Changing a nanobody against a TetR/AcrR family regulator

The target is a TetR/AcrR family transcriptional regulator C-terminal domain-containing protein from Bradyrhizobium.

Target sequence: MFRKYRFRDRLEALIRRHLEVFVSDTDLCRLFIAEVRGASDYEGSAIREMNRRYTSVLIRIVKDAVKTGEVRPDVNPKLLRDVLFGAIEHLAWRYVNGRGQLRVAQTARELAAMLAIGICVDG

Starting nanobody, numbered sequentially rather than by an antibody scheme: QVQLQESGGGTVQPGGSLKLSCSAAPESIDDIDGMGWFRQAPGQEREFVAGIEWLFGSTYYADSVKGRFTISRDNAMNAVYLQMNSVKAEDTAVYYCAAFNIVLSTFREENFDYWGQGTQVTVSS

Modelled complex:
């Protein structure tokens, strides 16, 4: 069985969807950020579930890429998730608060490429 | 390996309604990040109809079916449904359930990893 999508393409798609959702639903963006930062344990059980699903998707993308030899086996997927959450949160927060533009597709492509150079076997 | 099973196809009169369903085996569900429907009429290219993705629950529709068709997911059953209302002769086609295991925002045929065998929908008097 062959894999028709490379790790970088899958990572870019995940980042792009994340950014697309945040720019289209600013209330969800604020709730997601609050849940990630641990602002309330009683609110956002749906957001906590969404965070869990997101983490599961990322872990699977990394595991698949390790099996195909695209990604080094010493990559920590939870650390990668934390890097992505931090970067995406920072990039989206300015837009959500009315400060400037966010080029969703371009930003996802560039961020995925930057990360792939650091963690893929071929750079 | 994900296997998809469609059901609900058949003959329906113009203006009528039909509900298609698609399910995946329980062992396969962790390999799926969303599902959708494509259709192919005789002499036409296969075209996207509707899709739903798991991560954010977003739904997507081709312009030709917006307002008439509704895609939904049964979270407990690992099943996806296409409710077809106000059907037209132009909706006659083989409908294919399809699934993907990456997060998508573009519903092109090439981005779907798994396909059902198809179910015929015929809109006729």
């Amino acid at each position: 069985m062959f894999r028709k999508y490379r790790f970088r393409d899958r990572l870019e798609a995940l980042i792009r969807r994340h950014l697309e959702v945040f720019v289209s639903d600013t209330d969800l963006c604020r709730l997601f950020i609050a849940e990630v930062r641990g602002a309330s344990d009683y609110e956002g059980s749906a957001i906590r579930e969404m965070n869990r699903r997101y983490t599961s998707v990322l872990i699977r993308i990394v595991k698949d890429a390790v099996k195909t030899g695209e990604v080094r086996p010493d990559v920590n997927p939870k650390l990668l998730r934390d890097v992505l959450f931090g970067a995406i949160e920072h990039l989206a927060w300015r837009y959500v608060n009315g400060r400037g533009q966010l080029r969703v597709a371009q930003t996802a492509r560039e961020l995925a490429a930057m990360l792939a150079i650091g963690i893929c076997v071929d750079g | 390996q994900v296997q998809l099973q469609e059901s609900g196809g058949g003959t329906v009169q113009p203006g009528g309604s039909l509900k298609l369903s698609c399910s995946a085996a329980p062992e396969s569900i962790d390999d799926i990040d969303g599902m959708g429907w494509f259709r192919q009429a005789p002499g036409q290219e296969r075209e996207f109809v509707a899709g739903i993705e798991w991560l954010f629950g977003s739904t997507y529709y081709a312009d030709s079916v917006k307002g008439r068709f509704t895609i939904s997911r049964d979270n407990a059953m690992n099943a996806v449904y296409l409710q077809m209302n106000s059907v037209k002769a132009e909706d006659t086609a083989v409908y294919y359930c399809a699934a993907f295991n990456i997060v998508l925002s573009t519903f092109r045929e090439e981005n779907f990893d798994y396909w059902g065998q198809g179910t015929q929908v015929t809109v006729s008097s």

All structures here are computed, so every effect on binding is a prediction and not a measurement.

The first variant carries W54Y, and predicted affinity stays about level with the starting design, which remains the parent. The binder's Trp54, in CDR2, only grazes target Arg53, and tyrosine does the same. So marginal a contact seems to offer little to choose between the two rings.

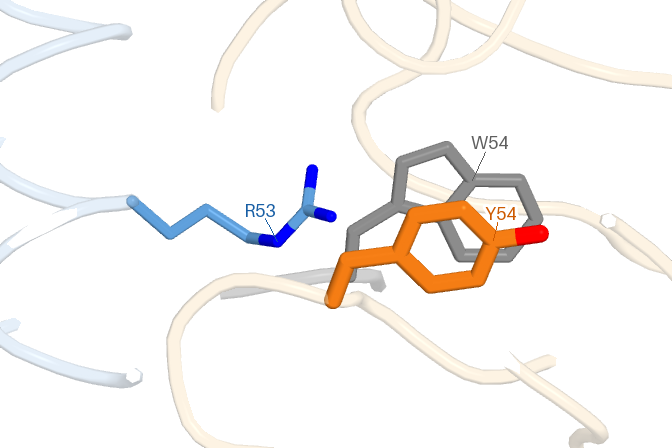
W54Y beside target Arg53, with the old side chain in gray, the new one in orange and the target in blue. These views use one predicted model apiece and draw its polar contacts as dashes; only those that persist from model to model count as bonds in the text.

N111E, in CDR3, also leaves predicted affinity essentially unchanged. Asparagine brushes target Tyr5, whereas glutamate makes a backbone hydrogen bond with target Lys4. Losses elsewhere may offset that bond, as binder Ile102 leaves target Tyr5 and binder Val103 leaves target Leu14. The change is not kept.

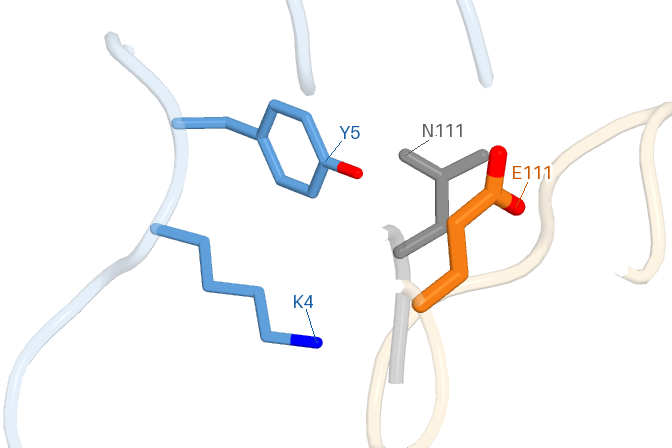
N111E with target Lys4 and Tyr5.

F56H+Y60V+S105T is a far poorer predicted binder. In the parent's CDR2, Phe56 nestles among target Arg17, His18, Val21 and Met50, and Tyr60 hydrogen bonds to that arginine. In CDR3, Ser105 bonds to target Glu20. The variant cannot be placed reliably on the target. Histidine is more polar than phenylalanine and valine lacks tyrosine's hydroxyl, but no single change can be blamed.

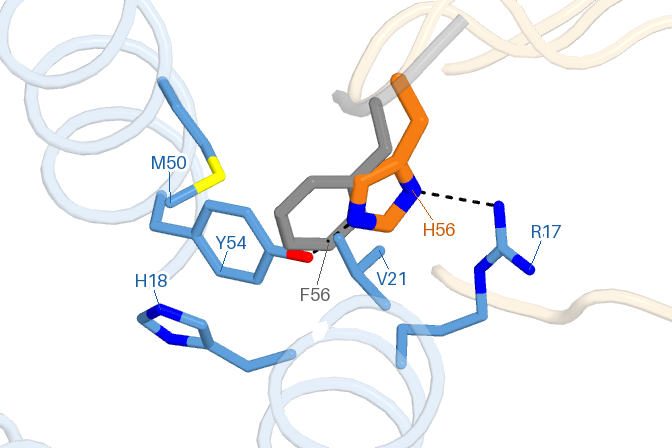
F56H among target Arg17, His18, Val21, Met50 and Tyr54.

With I29W+W54F, predicted affinity falls. The parent's Ile29, in CDR1, has no lasting contact with the target, and its Trp54 only skims target Arg53. The variant yields no dependable model of the complex, and these sparse contacts do not explain the loss.

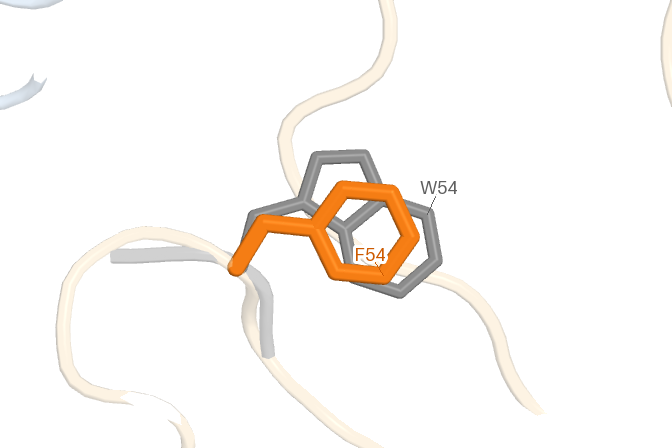
W54F, with no target residue near enough to show.

F100R, in CDR3, makes a poorer predicted binder. The parent's Phe100 does not engage the target consistently, and the variant's placement is uncertain. Trading an aromatic ring for a charge might disturb the loop in this background, though the contacts give no evidence of that.

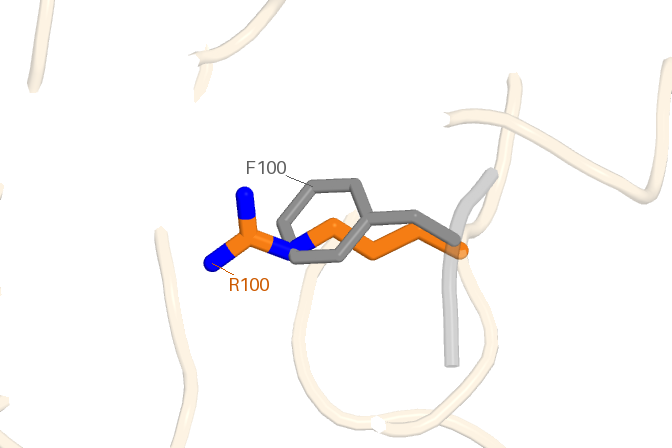
F100R, with no target residue in drawing range.

For F100R+N111E+Y114N, all in CDR3, predicted affinity rises sharply. Binder position 100 still makes no stable contact, position 111 still brushes target Tyr5, and Asn114 lightly touches target Met1 where tyrosine had no regular partner. Binder Ser105 now rests against target Arg17, while binder Asp113 trades its salt bridge to target Lys4 for packing against target Phe2. Binder Val103 loses target Leu14.

Since F100R alone is unfavorable and N111E alone is neutral, the gain may come from Y114N or from the changes acting together. This variant becomes the parent.

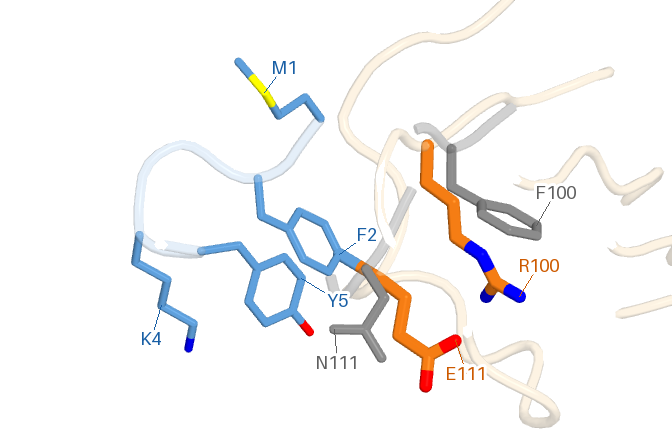
N111E and F100R with target Met1, Phe2, Lys4 and Tyr5.

D30Q+F56M sends predicted affinity down steeply. The parent's Asp30, in CDR1, makes a backbone hydrogen bond with target Arg60, and its Phe56 fills the target patch around Val21 and Met50. No reliable complex emerges for the variant. Flexible methionine may replace a flat ring badly, although D30Q could also be responsible.

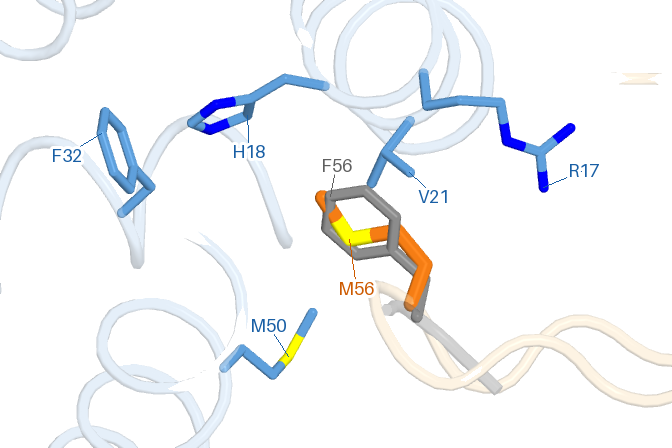
F56M with target Arg17, His18, Val21, Phe32 and Met50.

A99P, at the start of CDR3, gives a much poorer predicted binder. Proline packs against target Phe2 where alanine had no firm contact, but the whole nanobody shifts. Binder Ser58 and Tyr60 lose their hydrogen bonds to target Arg17, and binder Asp33 switches its salt bridge from target Arg60 to Arg17. Binder Asp31 pairs with target Arg10 but also nears the like charge of target Asp64. Proline's rigid backbone probably reshapes the loop at a cost that its new contact cannot repay.

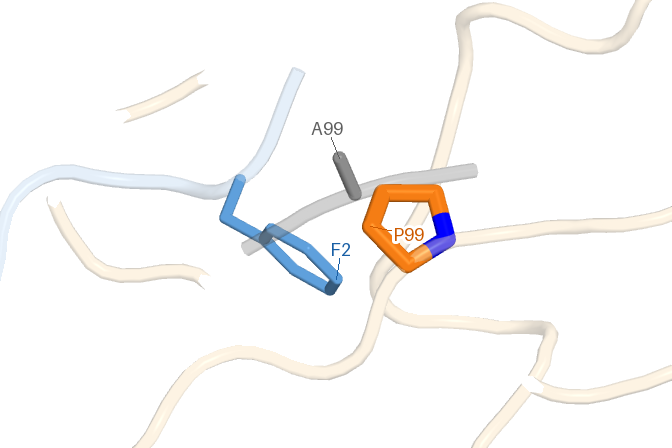
A99P next to target Phe2.

Predicted affinity falls a long way with E53V+E111D+F112V. The parent's Glu53, in CDR2, forms a salt bridge with target Arg17, which valine cannot do. In CDR3, Glu111 grazes target Tyr5 and Phe112 has no persistent partner. With no trustworthy model of the variant, the lost charge cannot be separated from effects on the loop.

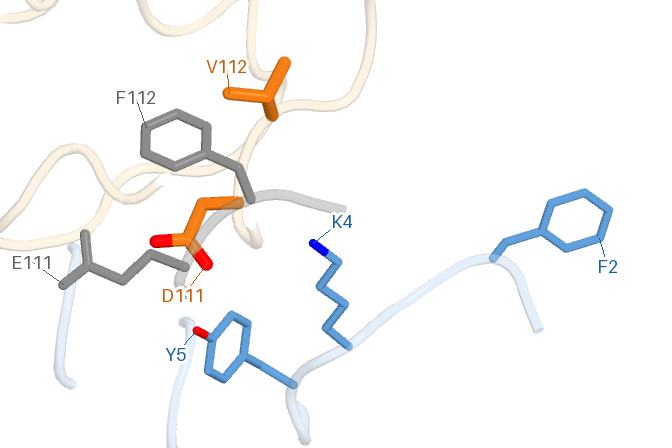
E111D and F112V with target Phe2, Lys4 and Tyr5.

S58G, in CDR2, makes little difference to predicted affinity, and the parent stays. Glycine gives up serine's hydrogen bond to target Arg17, and binder Asp113 leaves target Phe2, while binder Asp31 approaches the like-charged target Asp64. In possible compensation, binder Asp33 gains a salt bridge to target Arg10 and binder Asn101 meets target Arg3.

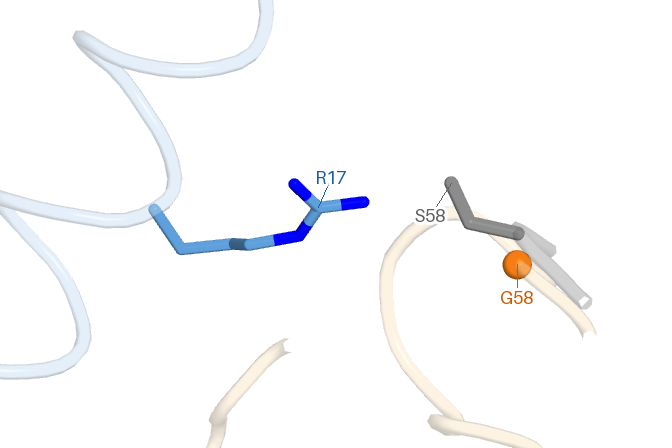
S58G beside target Arg17.

I29W on its own is a better predicted binder. Neither isoleucine nor tryptophan holds a contact with the target, but nearby binder Asp31 now lies against target Phe2, which binder Asp113 releases. The effect therefore looks indirect, perhaps through the shape of CDR1. I29W is carried into the new parent.

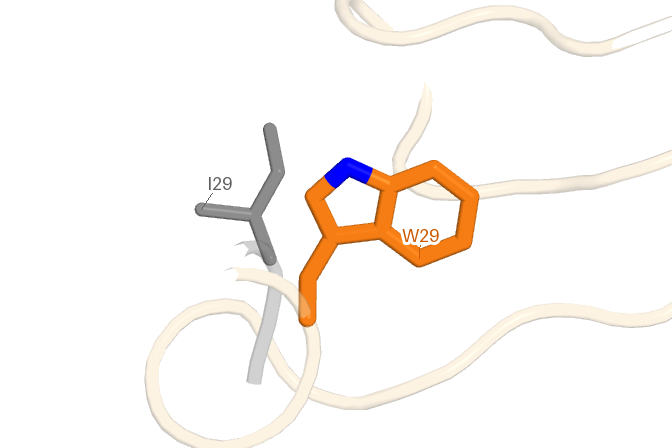
I29W, with no target residue close enough to appear.

Adding W54F+N114H raises predicted affinity again, and this variant becomes the parent. Binder Phe54 grazes target Arg53 just as tryptophan does. Binder Asn114 by now packs against target Phe2, and histidine keeps that contact while adding a hydrogen bond to the backbone of target Met1. Binder Asp113 also returns to target Phe2.

A ring that can both pack and hydrogen bond plausibly suits this end of the target, though neither change is tested alone. The parent now includes I29W and W54F, which together lower predicted affinity in the starting design, so background evidently matters.

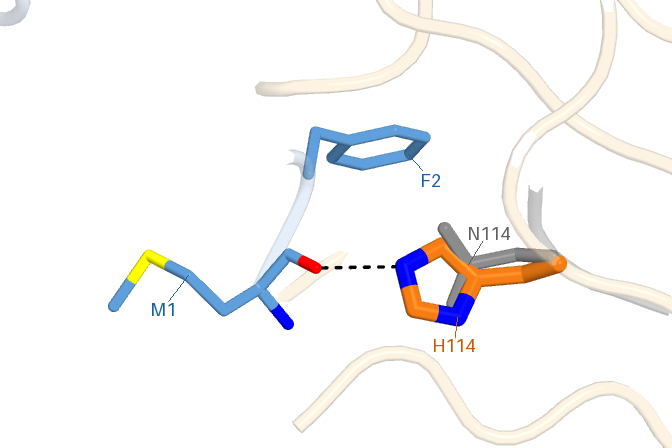
N114H with target Met1 and Phe2.

D30Q+S105Y is a far poorer predicted binder. Binder Gln30 merely brushes target Arg60, and the backbone hydrogen bonds to it from binder positions 30 and 31 are gone. Binder Tyr105 lies against target Ala13 and Arg16, giving up serine's contacts with target Arg17 and Glu20. Binder Val2 and Asp31 also leave target Phe2. Extra packing by binder Phe56 and Val103 apparently cannot make up for these losses.

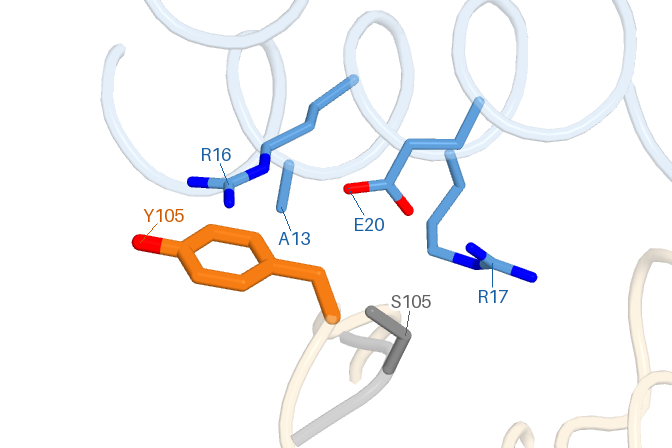
S105Y with target Ala13, Arg16, Arg17 and Glu20.

With E53T+D113Q, predicted affinity falls sharply. In this parent Glu53 only skims target Arg17, but Asp113 packs against target Phe2 and Lys4 and hydrogen bonds to the backbone of target Arg3 and Lys4. A short carboxylate is well suited to accepting bonds from backbone amides, and the longer, neutral glutamine may fit less well. That is tentative, since two residues change and the variant has no dependable placement.

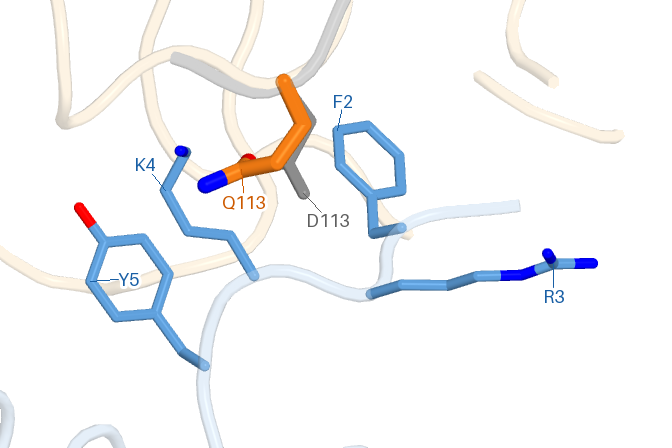
D113Q with target Phe2, Arg3, Lys4 and Tyr5, the variant overlaid on the parent's pose.

I32L+S105G brings a large fall in predicted affinity. In CDR1, Ile32 rests on target Phe2, whereas leucine grazes target Arg53 as the nanobody moves. Binder Gly105 makes a backbone hydrogen bond with target Arg17 but has no hydroxyl for target Glu20. Binder Asp30 loses its bond to target Arg60, and binder Arg100 comes close to target Arg17, a likely repulsion. Either change could drive the shift.

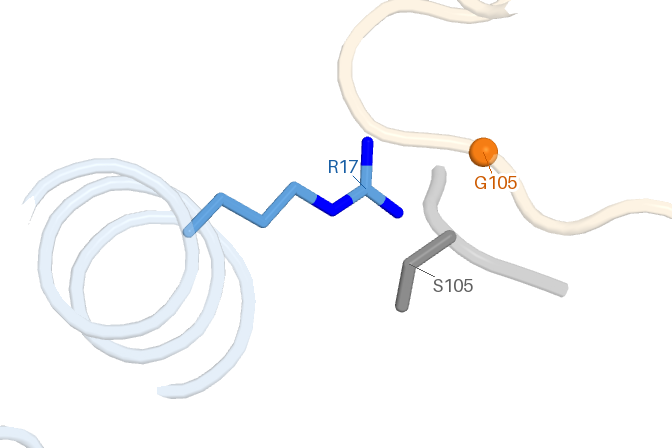
S105G beside target Arg17, the parent overlaid on the variant's pose.

D33L+Y60F+D113Q makes a poorer predicted binder. In CDR1, Leu33 swaps a salt bridge with target Arg60 for packing against target Val57. Binder Phe60 lacks the hydroxyl that bonds to target Arg17. Binder Gln113 keeps the backbone bond to target Arg3 and meets target Tyr5, but loses target Phe2 and Lys4. Binder Asp31 takes over the salt bridge to Arg60 while nearing target Asp64. Each change removes a polar interaction, which may together account for the decline.

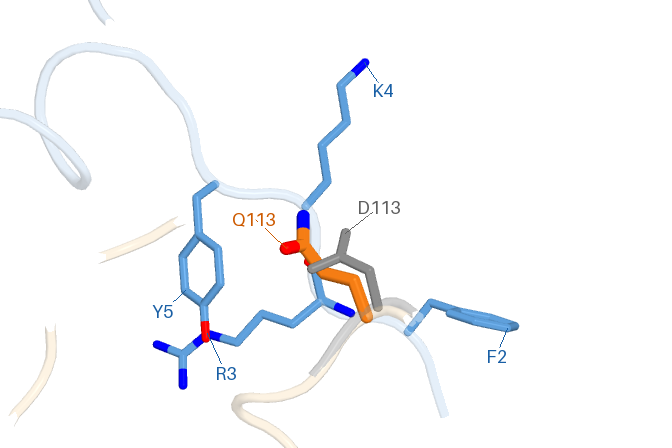
D113Q among target Phe2, Arg3, Lys4 and Tyr5.

For E53D+F54Y+E110M, predicted affinity falls. Binder Asp53 turns a faint contact with target Arg17 into a salt bridge, and binder Tyr54 gains a backbone hydrogen bond with target Arg53. In CDR3, Met110 keeps glutamate's backbone bond with target Lys4. These contacts do not explain the result, though removing a negative charge near a basic stretch of the target could contribute.

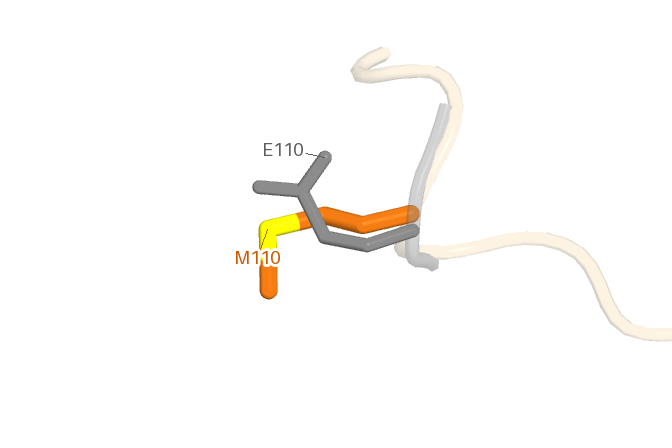
E110M, with no target residue near enough to be drawn.

L55N+D113N is a much poorer predicted binder. The parent's Leu55, in CDR2, packs against target Arg53 and Tyr54 and makes a backbone hydrogen bond with that arginine. Asparagine offers less hydrophobic surface there, and at binder position 113 it removes the charge beside target Arg3 and Lys4. Both could matter, but the variant cannot be modeled with confidence.

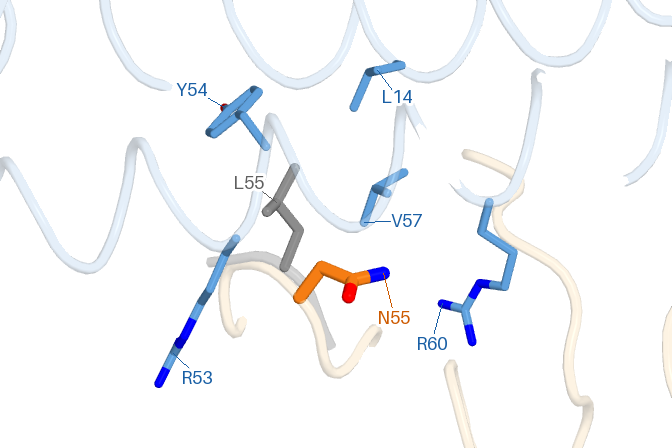
L55N with target Leu14, Arg53, Tyr54, Val57 and Arg60.

The best design overall is the last parent, I29W+W54F+F100R+N111E+N114H, a far better predicted binder than the start, with a confidently modeled interface.

Final sequence: QVQLQESGGGTVQPGGSLKLSCSAAPESWDDIDGMGWFRQAPGQEREFVAGIEFLFGSTYYADSVKGRFTISRDNAMNAVYLQMNSVKAEDTAVYYCAARNIVLSTFREEEFDHWGQGTQVTVSS

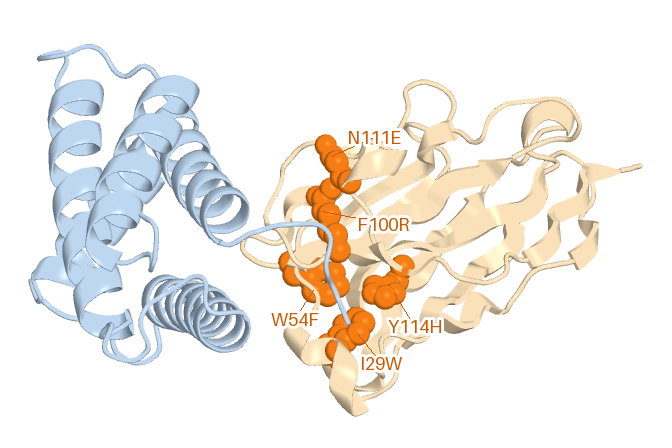
The final complex, with the target in pale blue, the binder in pale orange and side chains that differ from the start as orange spheres.

On the target's helices, the predictions favor hydrophobic packing alongside polar partners for the charged residues. That means leucine at binder position 55 against target Arg53 and Tyr54, phenylalanine at 56 by target Val21 and Met50, and aliphatic side chains at 102 and 103 along the helix bearing target Arg10 and Arg17. Binder Asp33 pairs with target Arg60, binder Tyr60 bonds to target Arg17, and the small hydroxyl side chain of binder Ser105 reaches target Glu20. Most of these preferences are inferred from contacts and combined changes.

At the target's N-terminal loop, the predictions favor surrounding Phe2 and bonding to the exposed backbone, with aspartate at binder position 113 and histidine at 114. Binder Trp29 seems to help indirectly, while Arg100 and Glu111 are supported only in combination. Binder position 54 tolerates different aromatic rings in some backgrounds, and 58 can lose its hydroxyl. The predictions disfavor proline at 99 and combinations that make 55 polar, replace Phe56 or Ser105, or neutralize Asp113, even when new contacts appear elsewhere.